Client: What is the target?

Consultant: It is isopentenyl-diphosphate Delta-isomerase from Hyphomicrobium, an enzyme of isoprenoid biosynthesis. The site combines an exposed strand with a nearby helix and the loop that follows it.

Client: The target sequence, possibly a single domain, is: MLLEEVVLVDHEDNEIGFAEKLEAHRQGALHRAFSVMVWDSKGRLLLQRRQVDKYHSGGLWTNTCCGHPRPGETTLQAAARRLNEEMRVICPLTPIGTFTYRAELDAGLTEHEFVHVFRGTYDGVIAPDPVECDGYSWTSPDVIRKQVAAEPQCFSAWFKKYVEAEWPIAPPG

My starting nanobody, numbered sequentially like the target, is: QVQLVETGGGLVQPGGSLRLSCTASGFTLSRSVMTWYRQAPGKQRELVAVIYVGGGETNYTDSVRGRFTISRDNTKNMVYLQMNSLKPEDTAVYYCNVGTYDSWGQGTQVTVSS

Here is the predicted structure of the unmutated complex.
């Protein structure tokens, strides 16, 4: 079995090494990541509910897709690959910015990520891979803010930070 | 490390103008999303304006659209918020940010009252 590695970075997103994914989360090591926000033509964000068996944050609602580039993979390549694998969506992705955060997760893990945020649009059928994702929803920003305020325990730690920051979940202009 | 210093706040009458400045270090300004937030007493911090990476696309919260303008000067490593037609509802501490949720400056107080 090949261990899954992540790209360790400094605060300027310069590559400084690699680590096994779970170990990076145990140590809270800063590593490169991506988050994808897919919008429909009605200004709704595609949310996923993570499969309960995911190694952390299982059963929680979050943005369309997130993950880590492999060594040698660009963040755009990784974002497009995982969006297709998890949500079975193919659409053009546009980088809109970066977001660095640190969050304590369940199971004693720490997320410390330099996140490349991508925006896409898609109006097609949603049929996610059930191994990765057990639910989805097209939800407007106003409804998202209300749901997170009412039941914050139902949302991933990073998604709540995106809601607080607001710009990562702003619909395309 | 990222360091943020906001200046330019003050007391102004309704209808007046202020220009806020942000000096930011520890990152490359032209490659960063730059934001202004504000926090009024007893309220949550809210986004006011953003400049996205790349071509300098901007966006604003509805209550300030048309009155506030965010801009940046990469040669001076500065971000600005020009605030025109100020209203009492704009009274808040204003913070700049570079897309790092974990670091905040002290902010600058803007007070709009007659």
């Amino acid at each position: 079995m090949l261990l899954e590695e992540v790209v360790l970075v400094d605060h300027e997103d310069n590559e400084i090494g690699f680590a096994e994914k779970l170990e990076a989360h145990r140590q809270g090591a800063l590593h490169r990541a991506f988050s994808v926000m897919v919008w429909d033509s009605k200004g709704r964000l595609l949310l996923q509910r993570r499969q309960v068996d995911k190694y952390h944050s299982g059963g929680l609602w979050t943005n369309t897709c997130c993950g880590h580039p492999r060594p040698g993979e660009t963040t755009l390549q990784a974002a497009a690959r995982r969006l297709n694998e998890e949500m079975r969506v193919i659409c053009p992705l546009t980088p809109i910015g970066t977001f660095t955060y640190r969050a304590e997760l369940d199971a004693g893990l720490t997320e410390h990520e330099f996140v490349h945020v991508f925006r896409g649009t898609y109006d097609g059928v949603i049929a996610p891979d059930p191994v990765e994702c057990d639910g989805y929803s097209w939800t407007s920003p106003d409804v998202i803010r209300k749901q997170v305020a009412a039941e914050p325990q139902c949302f991933s730690a990073w998604f709540k930070k995106y809601v607080e920051a607001e710009w990562p979940i702003a619909p395309p202009g | 490390q990222v360091q943020l210093v906001e200046t330019g706040g003050g007391l102004v009458q309704p209808g007046g103008s202020l220009r806020l400045s942000c000096t930011a270090s520890g990152f490359t300004l032209s490659r960063s999303v730059m934001t202004w937030y504000r926090q009024a007493p007893g309220k949550q911090r809210e986004l006011v304006a953003v400049i996205y990476v790349g071509g300098g696309e901007t966006n604003y919260t509805d209550s300030v659209r048309g009155r506030f303008t965010i801009s940046r000067d990469n040669t001076k490593n500065m971000v600005y918020l020009q605030m025109n037609s100020l209203k009492p509802e704009d009274t808040a501490v204003y913070y700049c940010n570079v897309g790092t949720y974990d670091s905040w400056g002290q902010g600058t107080q803007v007070t709009v009252s007659s």

How do they meet?

Consultant: Binder V33, T35, L47 and V50 gather around target W167, while binder Y37 hydrogen-bonds to the backbone of target A165. CDR2 and CDR3 lie along the strand, between target I96 and T100. All structures and binding effects here are computed estimates that only experiments could confirm.

Client: Call the best design so far the template, and compare each candidate with it. Binder F27 in CDR1 grazes target E12, and G99 in CDR3 pairs backbones with target T100. Do you estimate that F27Y with G99R strengthens, weakens or preserves binding?

Consultant: Weakens it greatly, by this estimate. No reliable pose emerges. Arginine may not fit where glycine lies against the strand, but neither mutation is tested alone.

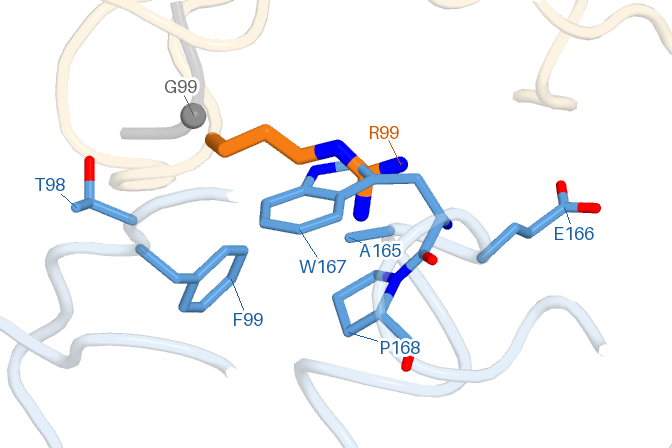
G99R overlaid on the template's pose near target T98, F99 and A165 to P168, with the old side chain gray, the new one orange and target residues blue. Each close-up shows one of several predicted models, with close polar atoms joined by dashes; the discussion ignores those that don't recur across predictions.

Client: Binder G26 in CDR1 only brushes target E12. Should I expect G26N to boost binding?

Consultant: Yes, a boost is predicted, and N26 enters the template. Asparagine makes the same faint contact, so the interface doesn't explain the gain. It might influence the loop's shape.

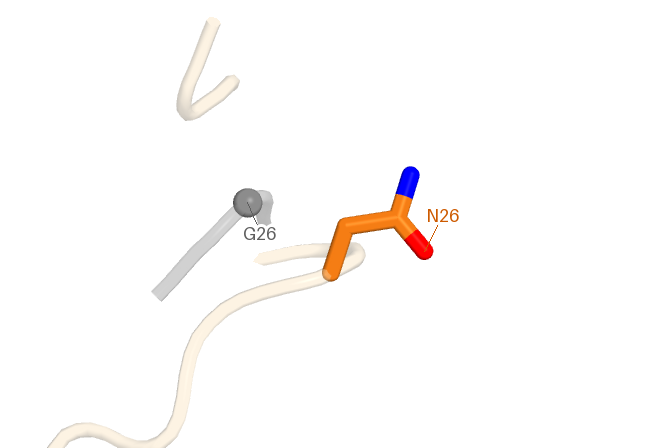
G26N, with no target residue close enough to draw.

Client: Binder Y101 in CDR3 rests against target F99, E164 and A165. Should I expect Y101L to leave binding intact, or change it?

Consultant: Change it for the better, the model suggests, so L101 stays. Leucine keeps the helix contacts with E164 and A165 and gives up F99. A smaller nonpolar side chain may sit more comfortably against this helix.

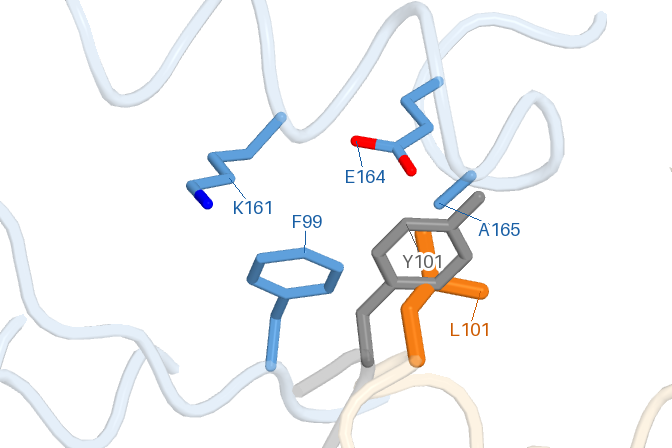
Y101L beside target F99, K161, E164 and A165.

Client: Binder D102 in CDR3 has no lasting contact with the target. What is your estimate for D102S?

Consultant: Weaker binding, by this estimate, so D102 remains. Serine makes no lasting contact either, leaving the cause unclear.

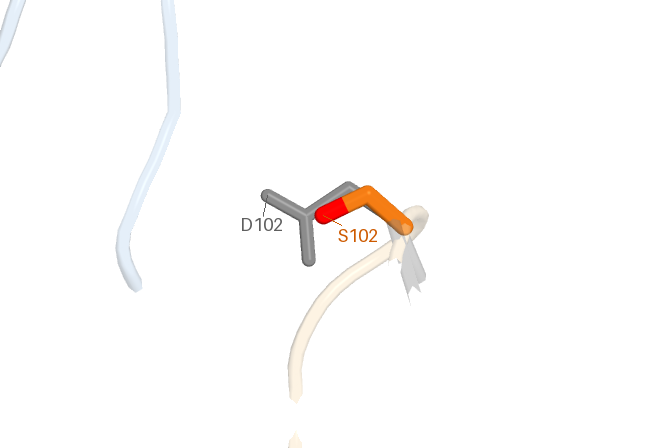
D102S, with no target residue in drawing range.

Client: Binder T100 in CDR3 lies against target F99 and T100. Should T100Q boost binding?

Consultant: No, expect a decline. Glutamine loses F99 and only skims target T100. Its longer, more flexible side chain probably settles less well against the strand.

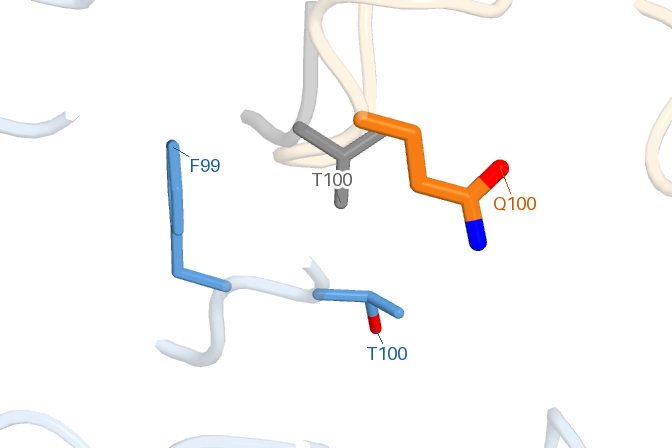
Binder T100Q beside target F99 and T100.

Client: Binder Y52 in CDR2 leans on target I96. Would Y52T leave binding intact?

Consultant: It is predicted to change it for the worse. Threonine still reaches I96, and binder F27 settles against target E12, but binder V53 loses its contact with target P95 and its backbone hydrogen bond to I96. Tyrosine may help position its neighbor.

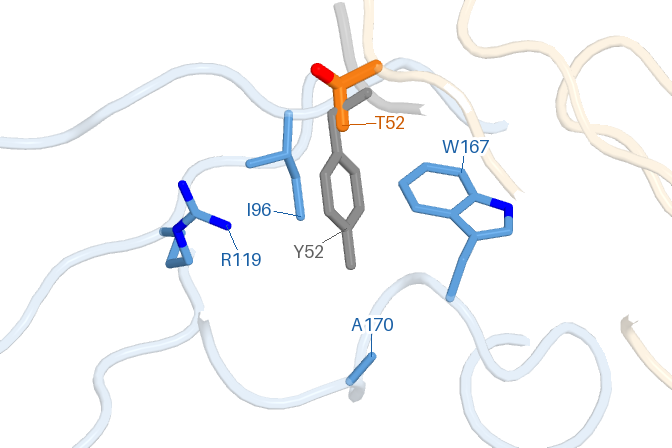
Y52T among target I96, R119, W167 and A170.

Client: Binder V53 covers target P95, I96 and G97 and pairs backbones with I96. Does V53S strengthen, weaken or preserve binding?

Consultant: Weakens it, by this estimate. Serine keeps the backbone pairing and adds a hydrogen bond to the backbone of G97, but the packing disappears. This nonpolar patch seems to reward being covered more than it rewards another hydrogen bond.

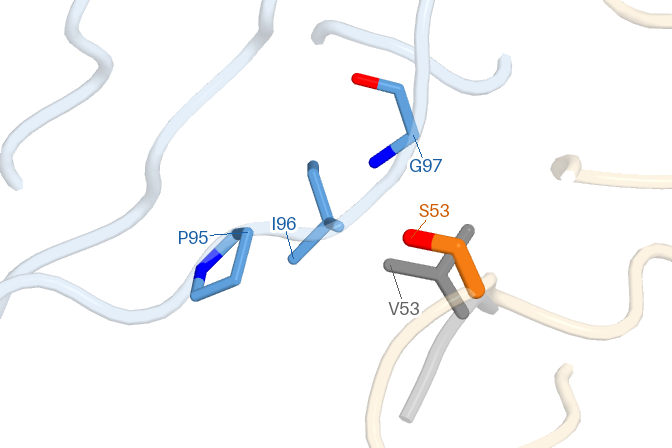
V53S against target P95, I96 and G97.

Client: Binder N26 grazes target E12, and D102 has no steady partner. Should I expect a boost from N26G with D102S?

Consultant: No, expect a steep decline. The contacts at both positions are unchanged and offer no explanation. The drop exceeds that for D102S alone, which fits the earlier preference for asparagine at 26.

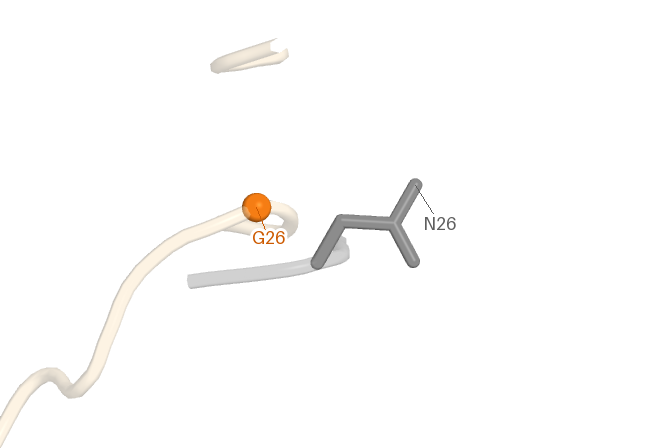
N26G, with no target residue near enough to show.

Client: Back to binder Y52, on target I96. Does Y52W leave binding intact, or change it?

Consultant: The prediction is a change for the worse. Tryptophan touches target W167 and A170 as well as I96, and binder E57 gains a hydrogen bond to the backbone of target G173. Those additions don't explain a loss, though the larger ring might fit with some strain.

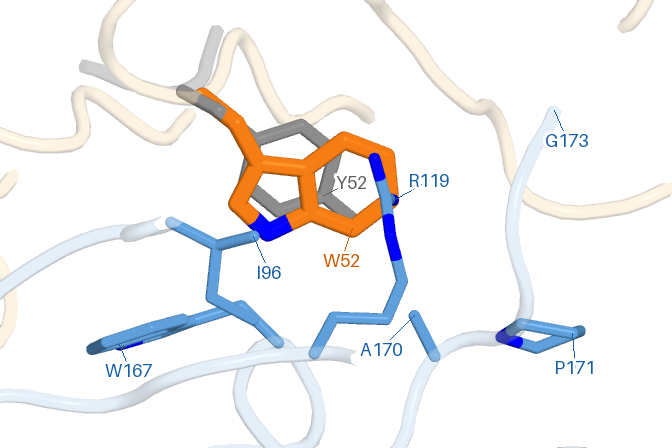
Y52W among target I96, R119, W167, A170, P171 and G173.

Client: And your estimate for Y52V, replacing that same ring on target I96?

Consultant: Much weaker binding is predicted. Valine keeps the I96 contact, binder R31 gains a salt bridge with target E12, and binder E57 bonds to the backbone of target G173. Again, added contacts are a poor guide to the outcome.

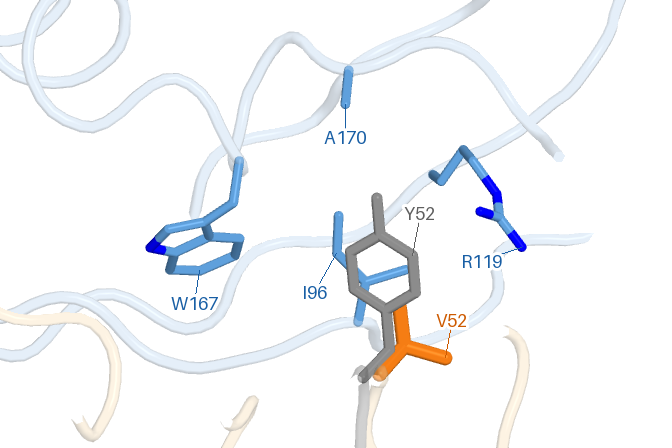
Y52V near target I96, R119, W167 and A170.

Client: Binder T100 sits on target F99 and T100, while binder D102 has no steady contact. Should T100D with D102S boost binding?

Consultant: Yes, a boost is likely, and both mutations join the template. Aspartate keeps the F99 contact and hydrogen-bonds to the backbone of target T100, while S102 stays unengaged. Since D102S alone fares worse, the gain probably comes from aspartate, whose short side chain can accept a bond from the strand's edge.

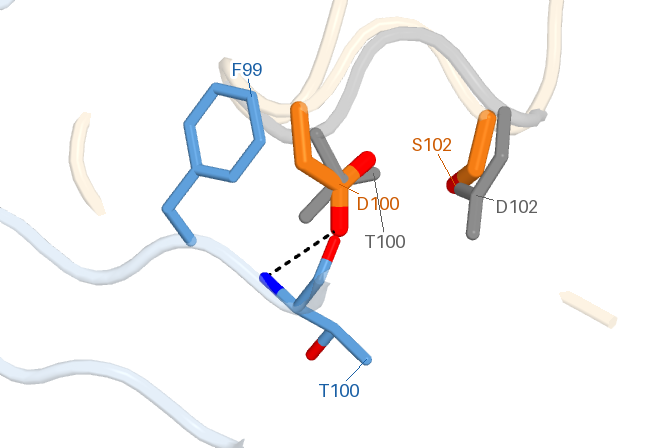
Binder T100D and D102S, with target F99 and T100.

Client: Binder E57 in CDR2 forms a salt bridge with target R119, and L101 rests on target E164 and A165. Do E57F and L101F together leave binding intact?

Consultant: They are predicted to make it far worse, with no dependable pose. Phenylalanine at 57 cannot form the salt bridge, and a ring at 101 may crowd the helix. Either or both could be responsible.

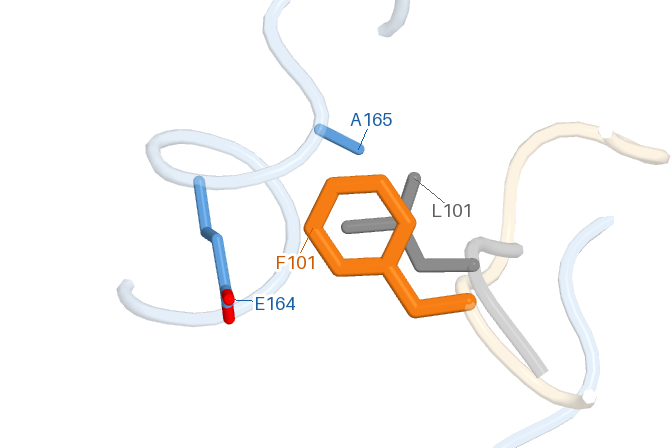
L101F beside target E164 and A165.

Client: Binder V53 covers target P95 to G97, and the backbone of G99 now hydrogen-bonds to target W167. Does V53A with G99N strengthen, weaken or preserve binding?

Consultant: Weakens it sharply, by this estimate, and the model cannot place the nanobody with confidence. Alanine offers less nonpolar surface, and asparagine adds bulk where there may be little room. Their effects can't be separated.

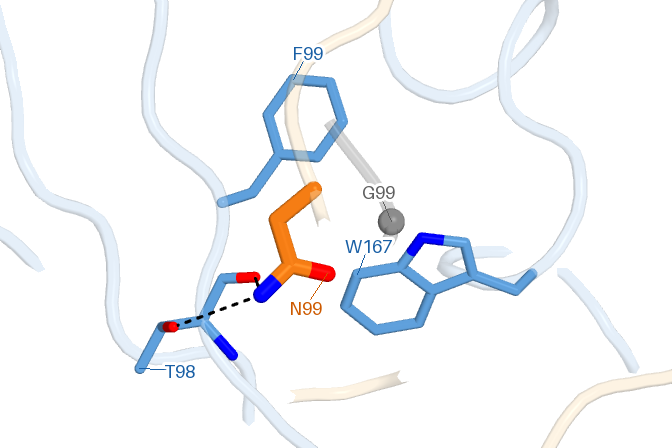
G99N near target T98, F99 and W167.

Client: Should I expect a boost from Y52L, where the binder's tyrosine meets target I96?

Consultant: No, expect a large decline. Leucine still touches I96, but binder N59 loses its hydrogen bond to the backbone of target P171. Every replacement keeps I96 and still falls short, so tyrosine's particular shape or its hydroxyl may help seat CDR2.

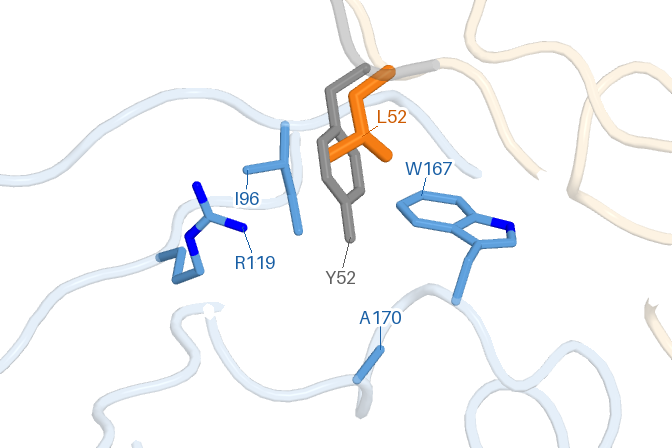
Y52L surrounded by target I96, R119, W167 and A170.

Client: Binder D100 touches target F99 and bonds to the backbone of target T100. Would D100I leave binding intact, or change it?

Consultant: Change it greatly for the worse, according to the prediction. No convincing pose remains. Isoleucine's side chain cannot hydrogen-bond, and its bulk may shield the strand's polar backbone without giving it a partner.

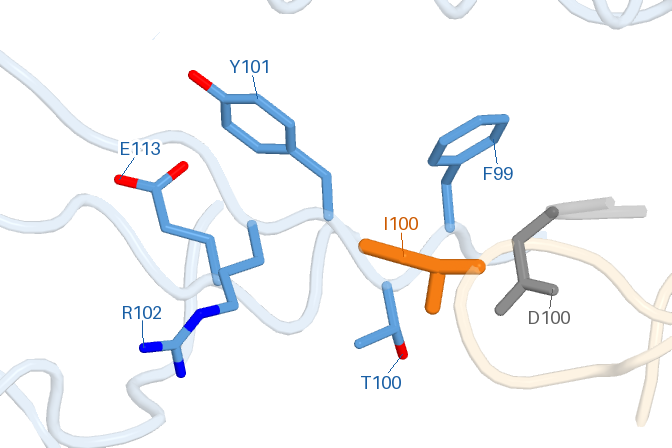
Binder D100I overlaid on the template's pose near target F99, T100, Y101, R102 and E113.

Client: What is your estimate for D100S, replacing the same aspartate against target F99 and T100?

Consultant: Binding weakens, by this estimate. Serine makes only glancing contact with both and loses the hydrogen bond, although binder L101 picks up target F99. Being small and polar seems insufficient, and aspartate's reach and charge probably matter.

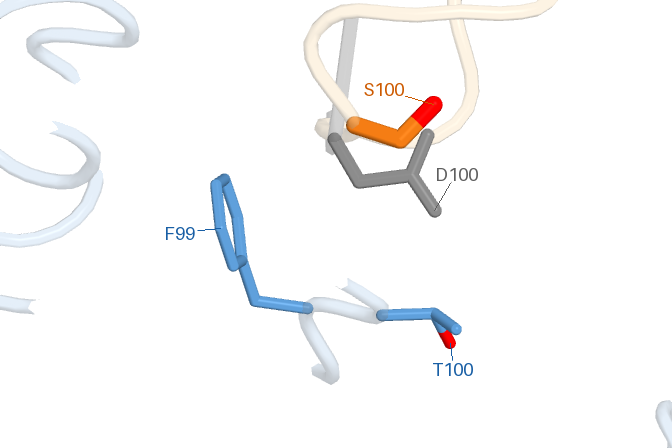
Binder D100S beside target F99 and T100.

Client: Which design comes out best overall?

Consultant: The one carrying G26N, T100D, Y101L and D102S. It is predicted to bind far better than the starting nanobody, with a confidently modelled interface.

Its sequence is: QVQLVETGGGLVQPGGSLRLSCTASNFTLSRSVMTWYRQAPGKQRELVAVIYVGGGETNYTDSVRGRFTISRDNTKNMVYLQMNSLKPEDTAVYYCNVGDLSSWGQGTQVTVSS

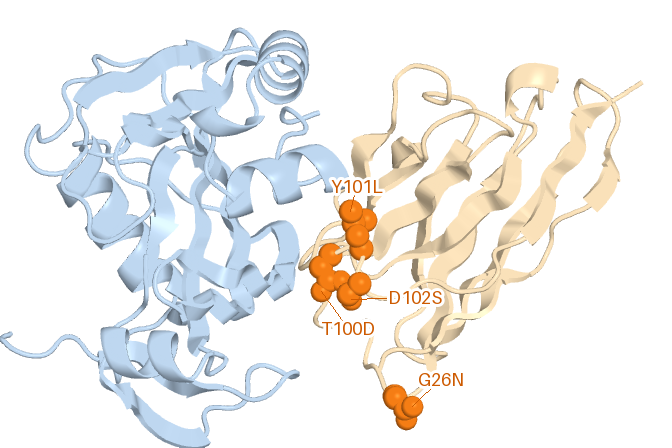
The final complex, with the target pale blue, the binder pale orange and side chains that differ from the start as orange spheres.

Client: So what does this target want from a binder?

Consultant: The predictions favor a largely nonpolar cradle for target W167, supplied by binder V33, T35, L47 and V50, with Y37 bonding to target A165. Those positions are never varied, so their role is inferred from the structure.

Along the strand, they favor binder Y52 on target I96, a nonpolar V53 over target P95 to G97, and a short hydrogen-bond acceptor, D100, facing the backbone of target T100. Against the helix, leucine is preferred to tyrosine at binder 101. Binder N26 helps for unclear reasons, while S102 shows no benefit of its own.

Binder G99 and the salt bridge from E57 to target R119 look worth keeping, though both are changed only in paired mutations. The predictions argue against replacing binder Y52, putting serine at 53, or using glutamine, isoleucine or serine at 100, and against trusting a mutation simply because it adds contacts.